# Tuning a minibinder for a HicA family toxin

The target, a type II toxin-antitoxin system HicA family toxin from Nocardia: MITEQPVRVVLRTLTTAGWSFKRNGKGSHEVWECPTGKHPVTVSTGHGAVSAGVVRTVNKAIAGCSCEQEE

The starting binder, a helical design of 94 residues: SSSEEEEEYRDIAINLADSALAVAEGEMSREKAVSWLAFLAETFGWSKSKFRSAFLDGLEEYVEDEEDRRKAREAFREIERAVREVLGWSGESS

In silico complex, binder last:
Amino acid sequence: MITEQPVRVVLRTLTTAGWSFKRNGKGSHEVWECPTGKHPVTVSTGHGAVSAGVVRTVNKAIAGCSCEQEE
Amino acid sequence: SSSEEEEEYRDIAINLADSALAVAEGEMSREKAVSWLAFLAETFGWSKSKFRSAFLDGLEEYVEDEEDRRKAREAFREIERAVREVLGWSGESS
Repeated sequence: MITEQPVRVVLRTLTTAGWSFKRNGKGSHEVWECPTGKHPVTVSTGHGAVSAGVVRTVNKAIAGCSCEQEE
Repeated sequence: SSSEEEEEYRDIAINLADSALAVAEGEMSREKAVSWLAFLAETFGWSKSKFRSAFLDGLEEYVEDEEDRRKAREAFREIERAVREVLGWSGESS
């Protein structure tokens, strides 16, 4: 079951998977990208938690990104 | 729908709006935006009408400036057209 996660946990997950900060969005949002730039997720950092929908999207993108896969 | 579902929807809708505006501003290529937004729509099983509604809702929430909204809507028309082809949506409403 996918649940919301603390922002710090999600950003750590992104960093561990090789994603990086790309730019600021509007308000407290940040745009992060996978290593190839194919997944430019917008994350709200002003709420303390990231919604389950964004968490699901990040997890799916990480699982599907060939640049993240290792033997 | 629950408040958790509303938060989820809102955050994804904001992702749609940001990508369309980024294309309009030259910060993101249209091809990248098409791939990303198709990925989002597919992830949540959205119809064409839901996808468009989500973009508009996200735009209203995320972007205050009317000129930026206009530019994002203009960019979204082409993005949506391409996403429809990628996802195989049929039965267009005109």

The site spans target strands bearing Arg23, Lys26, His29 and Pro40 to Thr42, a loop around Lys38, and a helix bearing Gly53, Val54, Arg56 and Lys60. Every structure and outcome here is a computed prediction, untested by experiment. All swaps are in the binder, and each mutant is compared with its parent, the best design so far.

## 1. E4Q and S35R

Glu4 in helix 1 and Ser35 in helix 2 make no steady target contact. How does this mutant compare with the parent?

Prediction: It probably outperforms the parent, and takes its place. Gln4 stays free, while Arg35 lies near the target's like-charged Lys38. These contacts do not explain the gain.

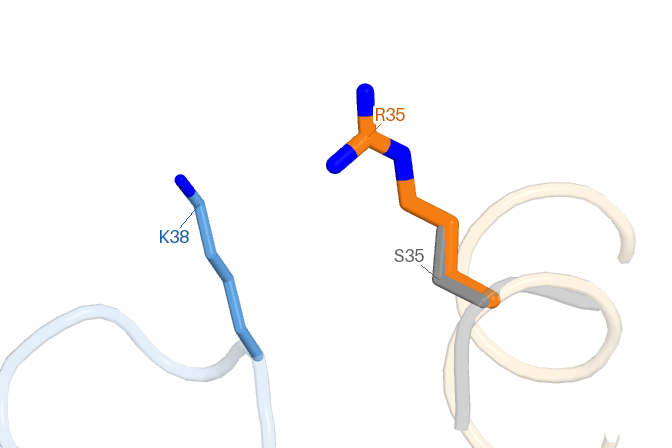
S35R beside target Lys38, with the old side chain gray, the new one orange and the target blue. Dashes in these pictures mark polar contacts in a single prediction; a bond that most other predictions lack is treated as absent in the text.

## 2. I12Y, N15I and A22Y

In helix 1, Ile12 packs against target Gly53 and Val54, Asn15 hydrogen-bonds to target Thr42's backbone, and Ala22 grazes target Arg23. Do these swaps reduce binding?

Prediction: Yes, they reduce it sharply. The mutant has no dependable placement. Isoleucine cannot supply asparagine's side-chain hydrogen bond, and the tyrosines may crowd the interface.

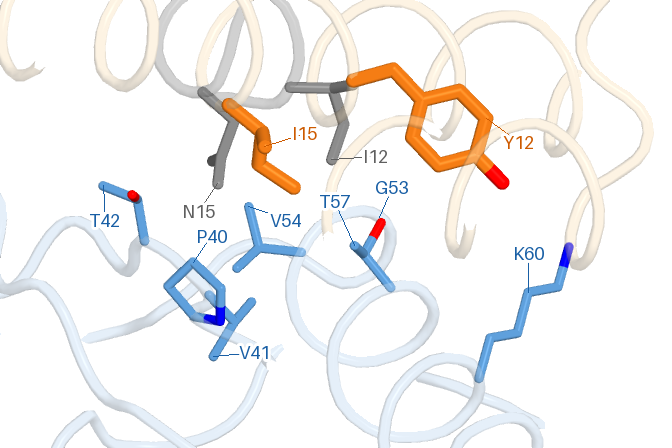
N15I and I12Y with target Thr42, Gly53, Val54 and nearby residues.

## 3. I14P, F39L and D68K

Ile14 rests on target His29, Phe39 covers target His39, Thr57, Lys60 and Ala61, and Asp68 forms a salt bridge with target Lys26. What happens to binding?

Prediction: It likely falls steeply. No credible complex emerges. Proline may disrupt helix 1, and Lys68 would face another positive charge.

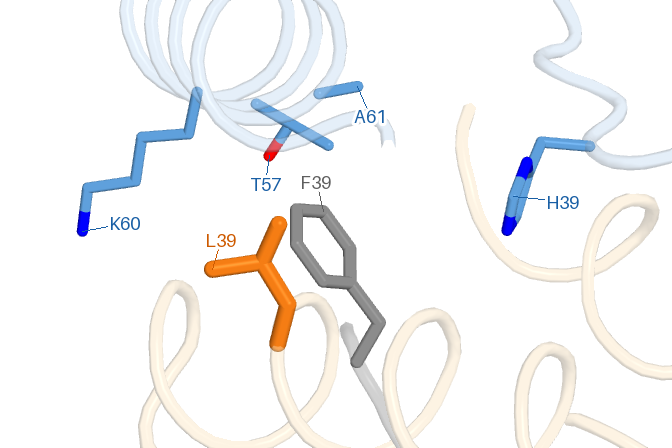
F39L with target His39, Thr57, Lys60 and Ala61.

## 4. E8K, D18E and F39L

Glu8 pairs with target Arg56, and Asp18 bridges to target Arg23 while hydrogen-bonding to target Thr42. Phe39 lies against the target helix. How does this mutant measure up?

Prediction: It probably does far worse than the parent. Its position is uncertain. Repulsion between Lys8 and target Arg56 is plausible, though the other swaps may contribute.

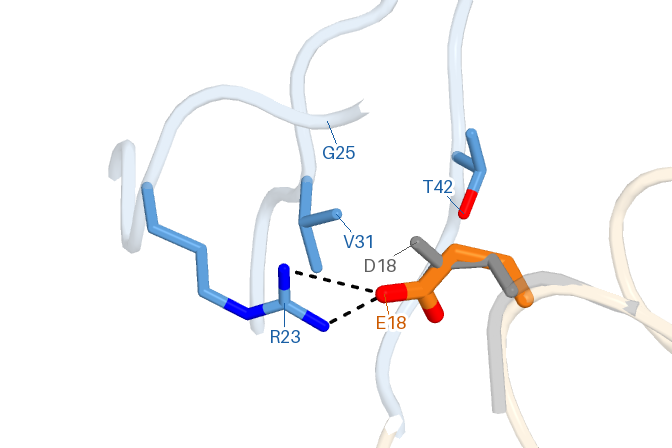
D18E with target Arg23, Gly25, Val31 and Thr42.

## 5. R35A, F39L and E42D

In helix 2, Arg35 neighbors target Lys38, Phe39 spans target His39 and the target helix, and Glu42 brushes target Lys60. Do these swaps weaken binding?

Prediction: Yes, they weaken it. The binder shifts, Ala35 has no steady partner, and Asp42 still brushes Lys60. Leu39 keeps the helix contacts but loses target His39, suggesting that the larger ring fills this space better.

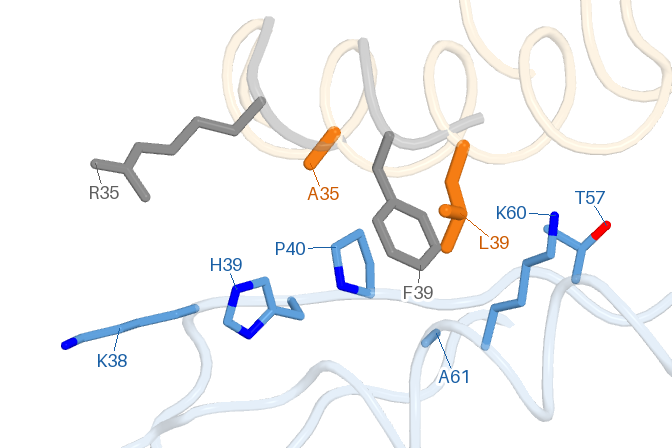
F39L and R35A with target Lys38, His39, Thr57, Lys60 and Ala61.

## 6. I14L, R35Y and F44H

Ile14 touches target His29, Arg35 sits near target Lys38, and Phe44 packs against target Gly53 and Arg56. What becomes of binding?

Prediction: It likely drops a long way. No reliable arrangement is found. The more polar histidine may pack poorly, but its effect is not isolated.

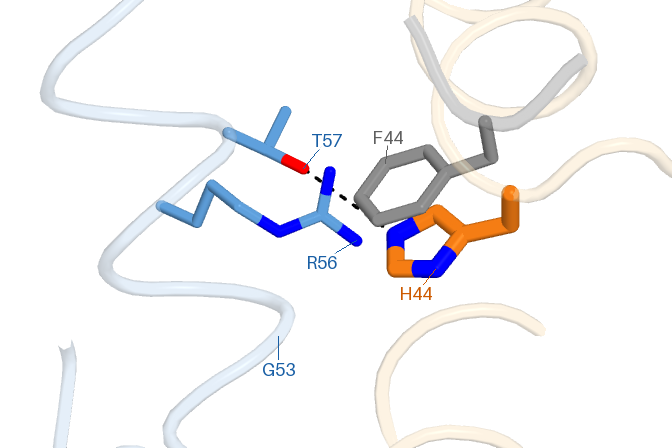
F44H with target Gly53, Arg56 and Thr57.

## 7. Q4N, A22D and K32S

Gln4 has no steady partner, and Ala22 skims target Arg23. Lys32 bridges to target Glu33, hydrogen-bonds to target Gly37's backbone and leans on target Pro40. How does the mutant fare?

Prediction: It probably falls well short of the parent. The binder moves, Asn4 grazes the target, and Asp22 gains a salt bridge to Arg23. Ser32 only brushes target Lys38, so losing lysine's reach and charge may outweigh that new bridge.

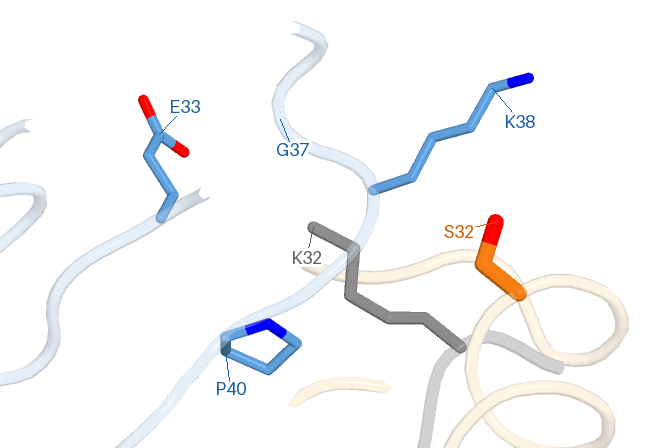
K32S with target Glu33, Gly37, Lys38 and Pro40.

## 8. E8D, R35S and T43S

Glu8 contacts target Gly53 and Arg56, Arg35 is near target Lys38, and Thr43 packs against and hydrogen-bonds to target Lys60. Do these shorter side chains reduce binding?

Prediction: Yes, greatly. Without a trustworthy model of the complex, the loss cannot be traced to any one swap.

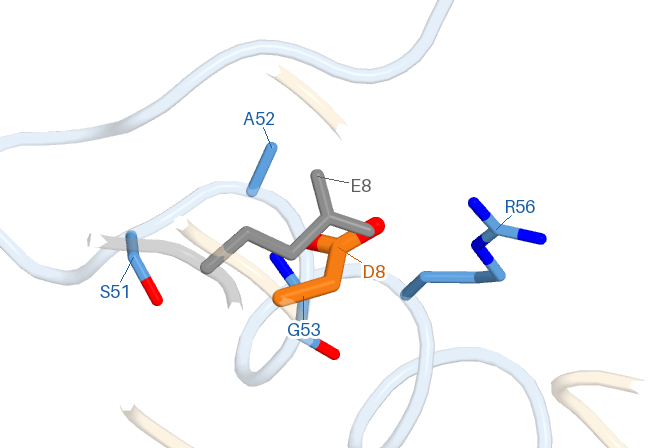
E8D, laid onto the parent's pose, with target Ser51, Ala52, Gly53 and Arg56.

## 9. D11A and D18E

Asp11 hydrogen-bonds to target Ser51 and touches target Val54, while Asp18 links target Arg23 and Thr42. Which way does binding go?

Prediction: It likely goes down substantially. Ala11 packs against target Val54 and Thr57. Glu18 keeps the Arg23 bridge but trades Thr42 for target Val31, so the longer acid may fit less well despite its identical charge.

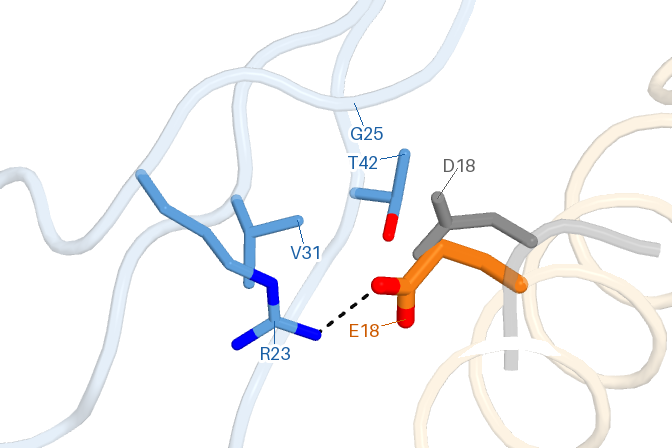
D18E with target Arg23, Gly25, Val31 and Thr42.

## 10. E31R, D68E and E78R

Glu31 and Glu78 lack steady target contacts, while Asp68 in helix 4 pairs with target Lys26. How does this mutant compare?

Prediction: It probably beats the parent, and is carried forward. Glu68 keeps the salt bridge, neither new arginine engages the target, and Arg35 now packs against target Lys38. Glutamate's reach or the altered surface charge could be responsible.

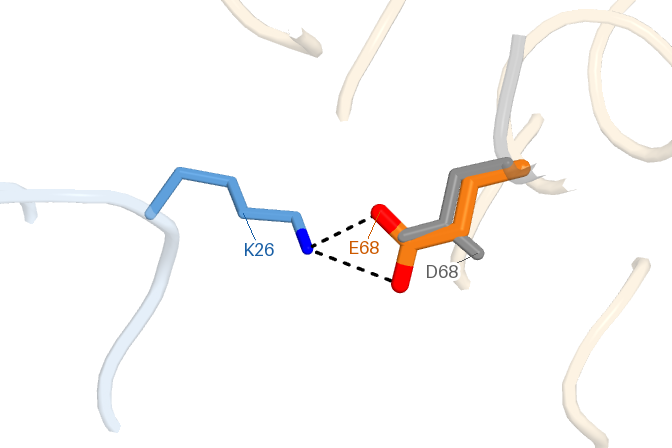
D68E beside target Lys26.

## 11. S1P, E42R and T43A

Ser1 has no steady partner, Glu42 grazes target Lys60, and Thr43 hydrogen-bonds to that lysine. Do these swaps lower binding?

Prediction: Yes, by a wide margin. Pro1 and Arg42 make no lasting contact, and Ala43 bonds to Lys60 through its backbone. Binder Trp36 loses its packing on target Thr57. A positive charge introduced near Lys60 may be unfavorable.

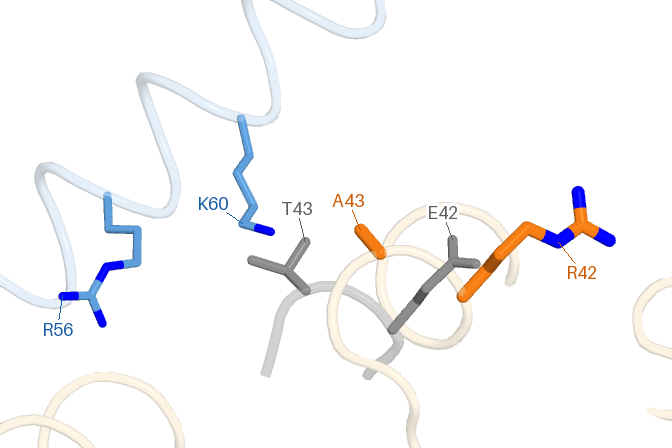
T43A and E42R with target Arg56 and Lys60.

## 12. E8D, D11A and V86R

Glu8 rests on target Gly53, Asp11 contacts target Ser51 and Val54, and Val86 has no steady partner. What happens to binding?

Prediction: It likely goes up, and this mutant becomes the parent. Asp8 bridges to target Arg56, which binder Gln4 and Glu7 now also engage. Ala11 packs against target Gly53 and Val54, while Arg86 stays free. Smaller side chains may let helix 1 settle differently. E8D and D11A each appeared in an earlier losing mutant, so context seems to matter.

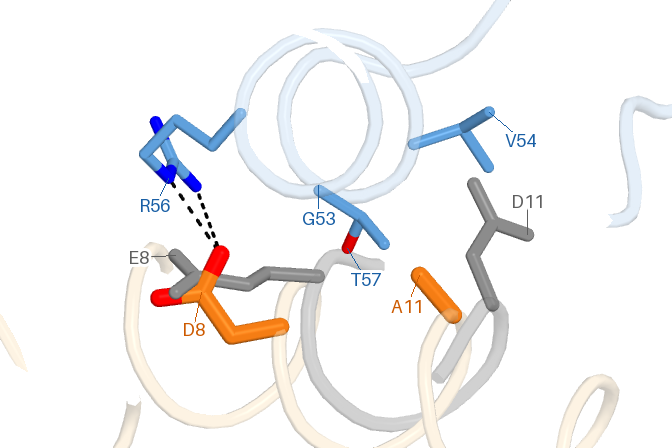
E8D and D11A, with the old binder laid onto the new pose, beside target Gly53, Val54, Arg56 and Thr57.

## 13. R30L, T43A and D57V

Arg30 and Asp57 make no steady target contact, and Thr43 packs against target Lys60. How does the mutant stand against the parent?

Prediction: It probably matches the parent, which is retained. Leu30 and Val57 remain unengaged, Ala43 just reaches Lys60, and binder Phe44 picks up target Thr57. Threonine appears dispensable at position 43 in this setting.

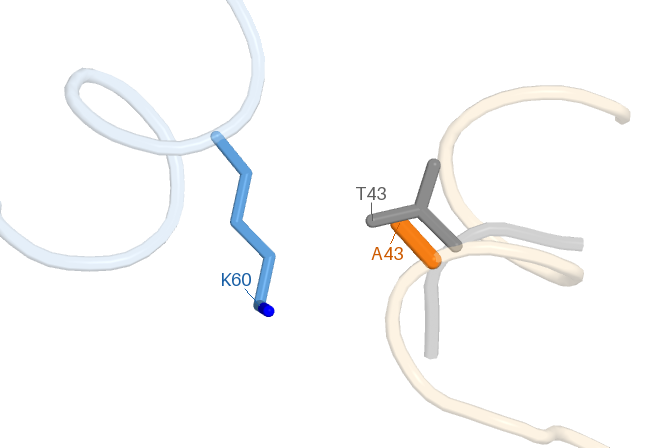
T43A beside target Lys60.

## 14. N15I, F44Y and E68D

Asn15 hydrogen-bonds to target Thr42's backbone, Phe44 lies on target Lys60, and Glu68 pairs with target Lys26. Do these swaps reduce binding?

Prediction: Yes, markedly. Tyr44 and Asp68 keep those partners, but Ile15 only skims the target, and binder Lys32 loses its bridge to target Glu33. As in mutant 2, the missing asparagine hydrogen bond is a plausible cause.

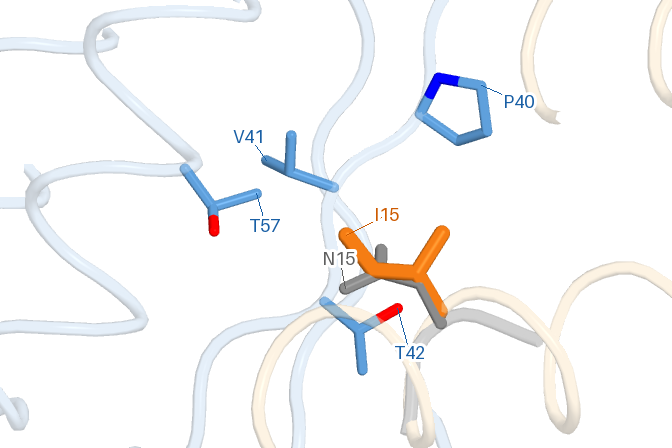
N15I with target Pro40, Val41, Thr42 and Thr57.

## 15. R35S, T43D and E68D

Arg35 packs against target Lys38, Thr43 against target Lys60, and Glu68 bridges to target Lys26. What becomes of binding?

Prediction: It likely declines sharply. Asp43 gains a salt bridge to Lys60 and Asp68 keeps its own. However, Ser35 loses contact, and binder Lys32 releases target Glu33 and Gly37. Arginine's long side chain may help seat helix 2 against this loop.

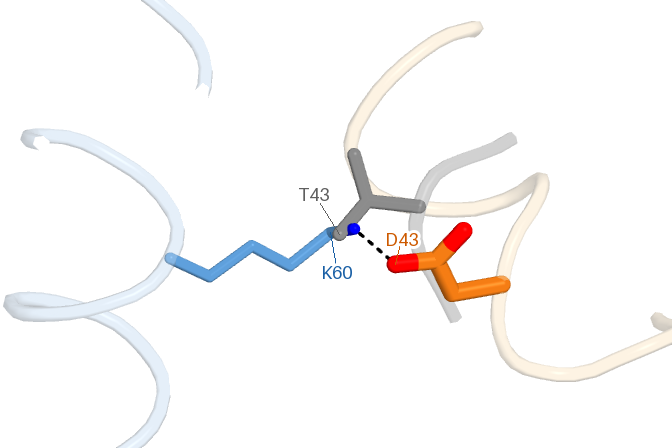
T43D beside target Lys60.

## 16. I12L, L21V and Y62L

Ile12 grazes target Thr57, and Leu21 grazes target Lys26. Tyr62 in helix 3 packs against target Gly25, Lys26 and His29 and hydrogen-bonds to Lys26's backbone. How does this mutant compare?

Prediction: It probably trails the parent badly. No convincing bound position appears. Leucine lacks tyrosine's ring and hydroxyl, making Y62L the likeliest cause, though it is not tested alone.

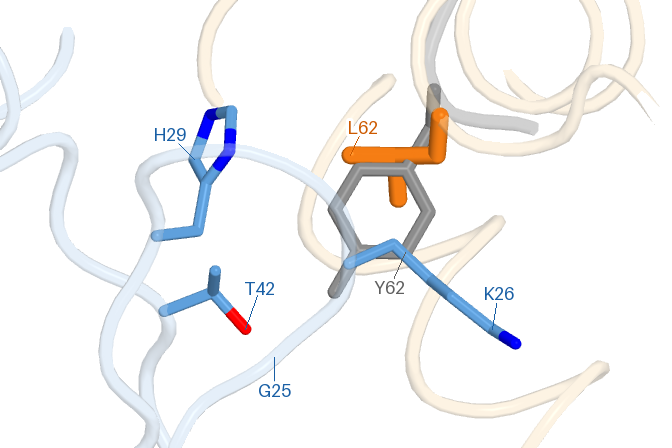
Y62L with target Gly25, Lys26, His29 and Thr42.

## What this target wants from a binder

The best design is mutant 12, carrying E4Q, E8D, D11A, E31R, S35R, D68E, E78R and V86R. It is predicted to be far better than the start, with a confidently modelled interface.

Its sequence: SSSQEEEDYRAIAINLADSALAVAEGEMSRRKAVRWLAFLAETFGWSKSKFRSAFLDGLEEYVEDEEERRKAREAFRRIERAVRERLGWSGESS

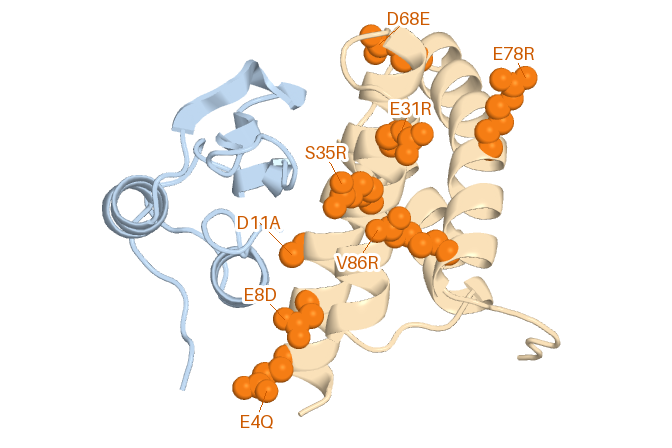
The final complex, with the target pale blue, the binder pale orange and changed side chains as orange spheres.

Because the swaps came in groups, individual preferences are inferences. The predictions favor acids facing the target's positive charges: binder Glu7 and Asp8 at Arg56, the short Asp18 at Arg23, and Glu68 at Lys26. In the other direction, binder Lys32 complements target Glu33.

They also favor a small Ala11, together with Asp8, against the target helix, and a polar Asn15 at target Thr42's backbone. Binder aromatics supply much of the packing. Trp36, never swapped, covers target His39 to Val41, Phe39 and Phe44 meet the target helix, and Tyr62 lies against target Lys26 and His29. Arg35 is favored despite the like charge beside it, since every mutant replacing it does worse.

The predictions discourage proline within helix 1, positive charges at binder positions 8, 42 and 68, and giving up Asn15, Lys32 or the aromatic side chains. A new salt bridge is no assurance of better predicted binding when established contacts are lost with it.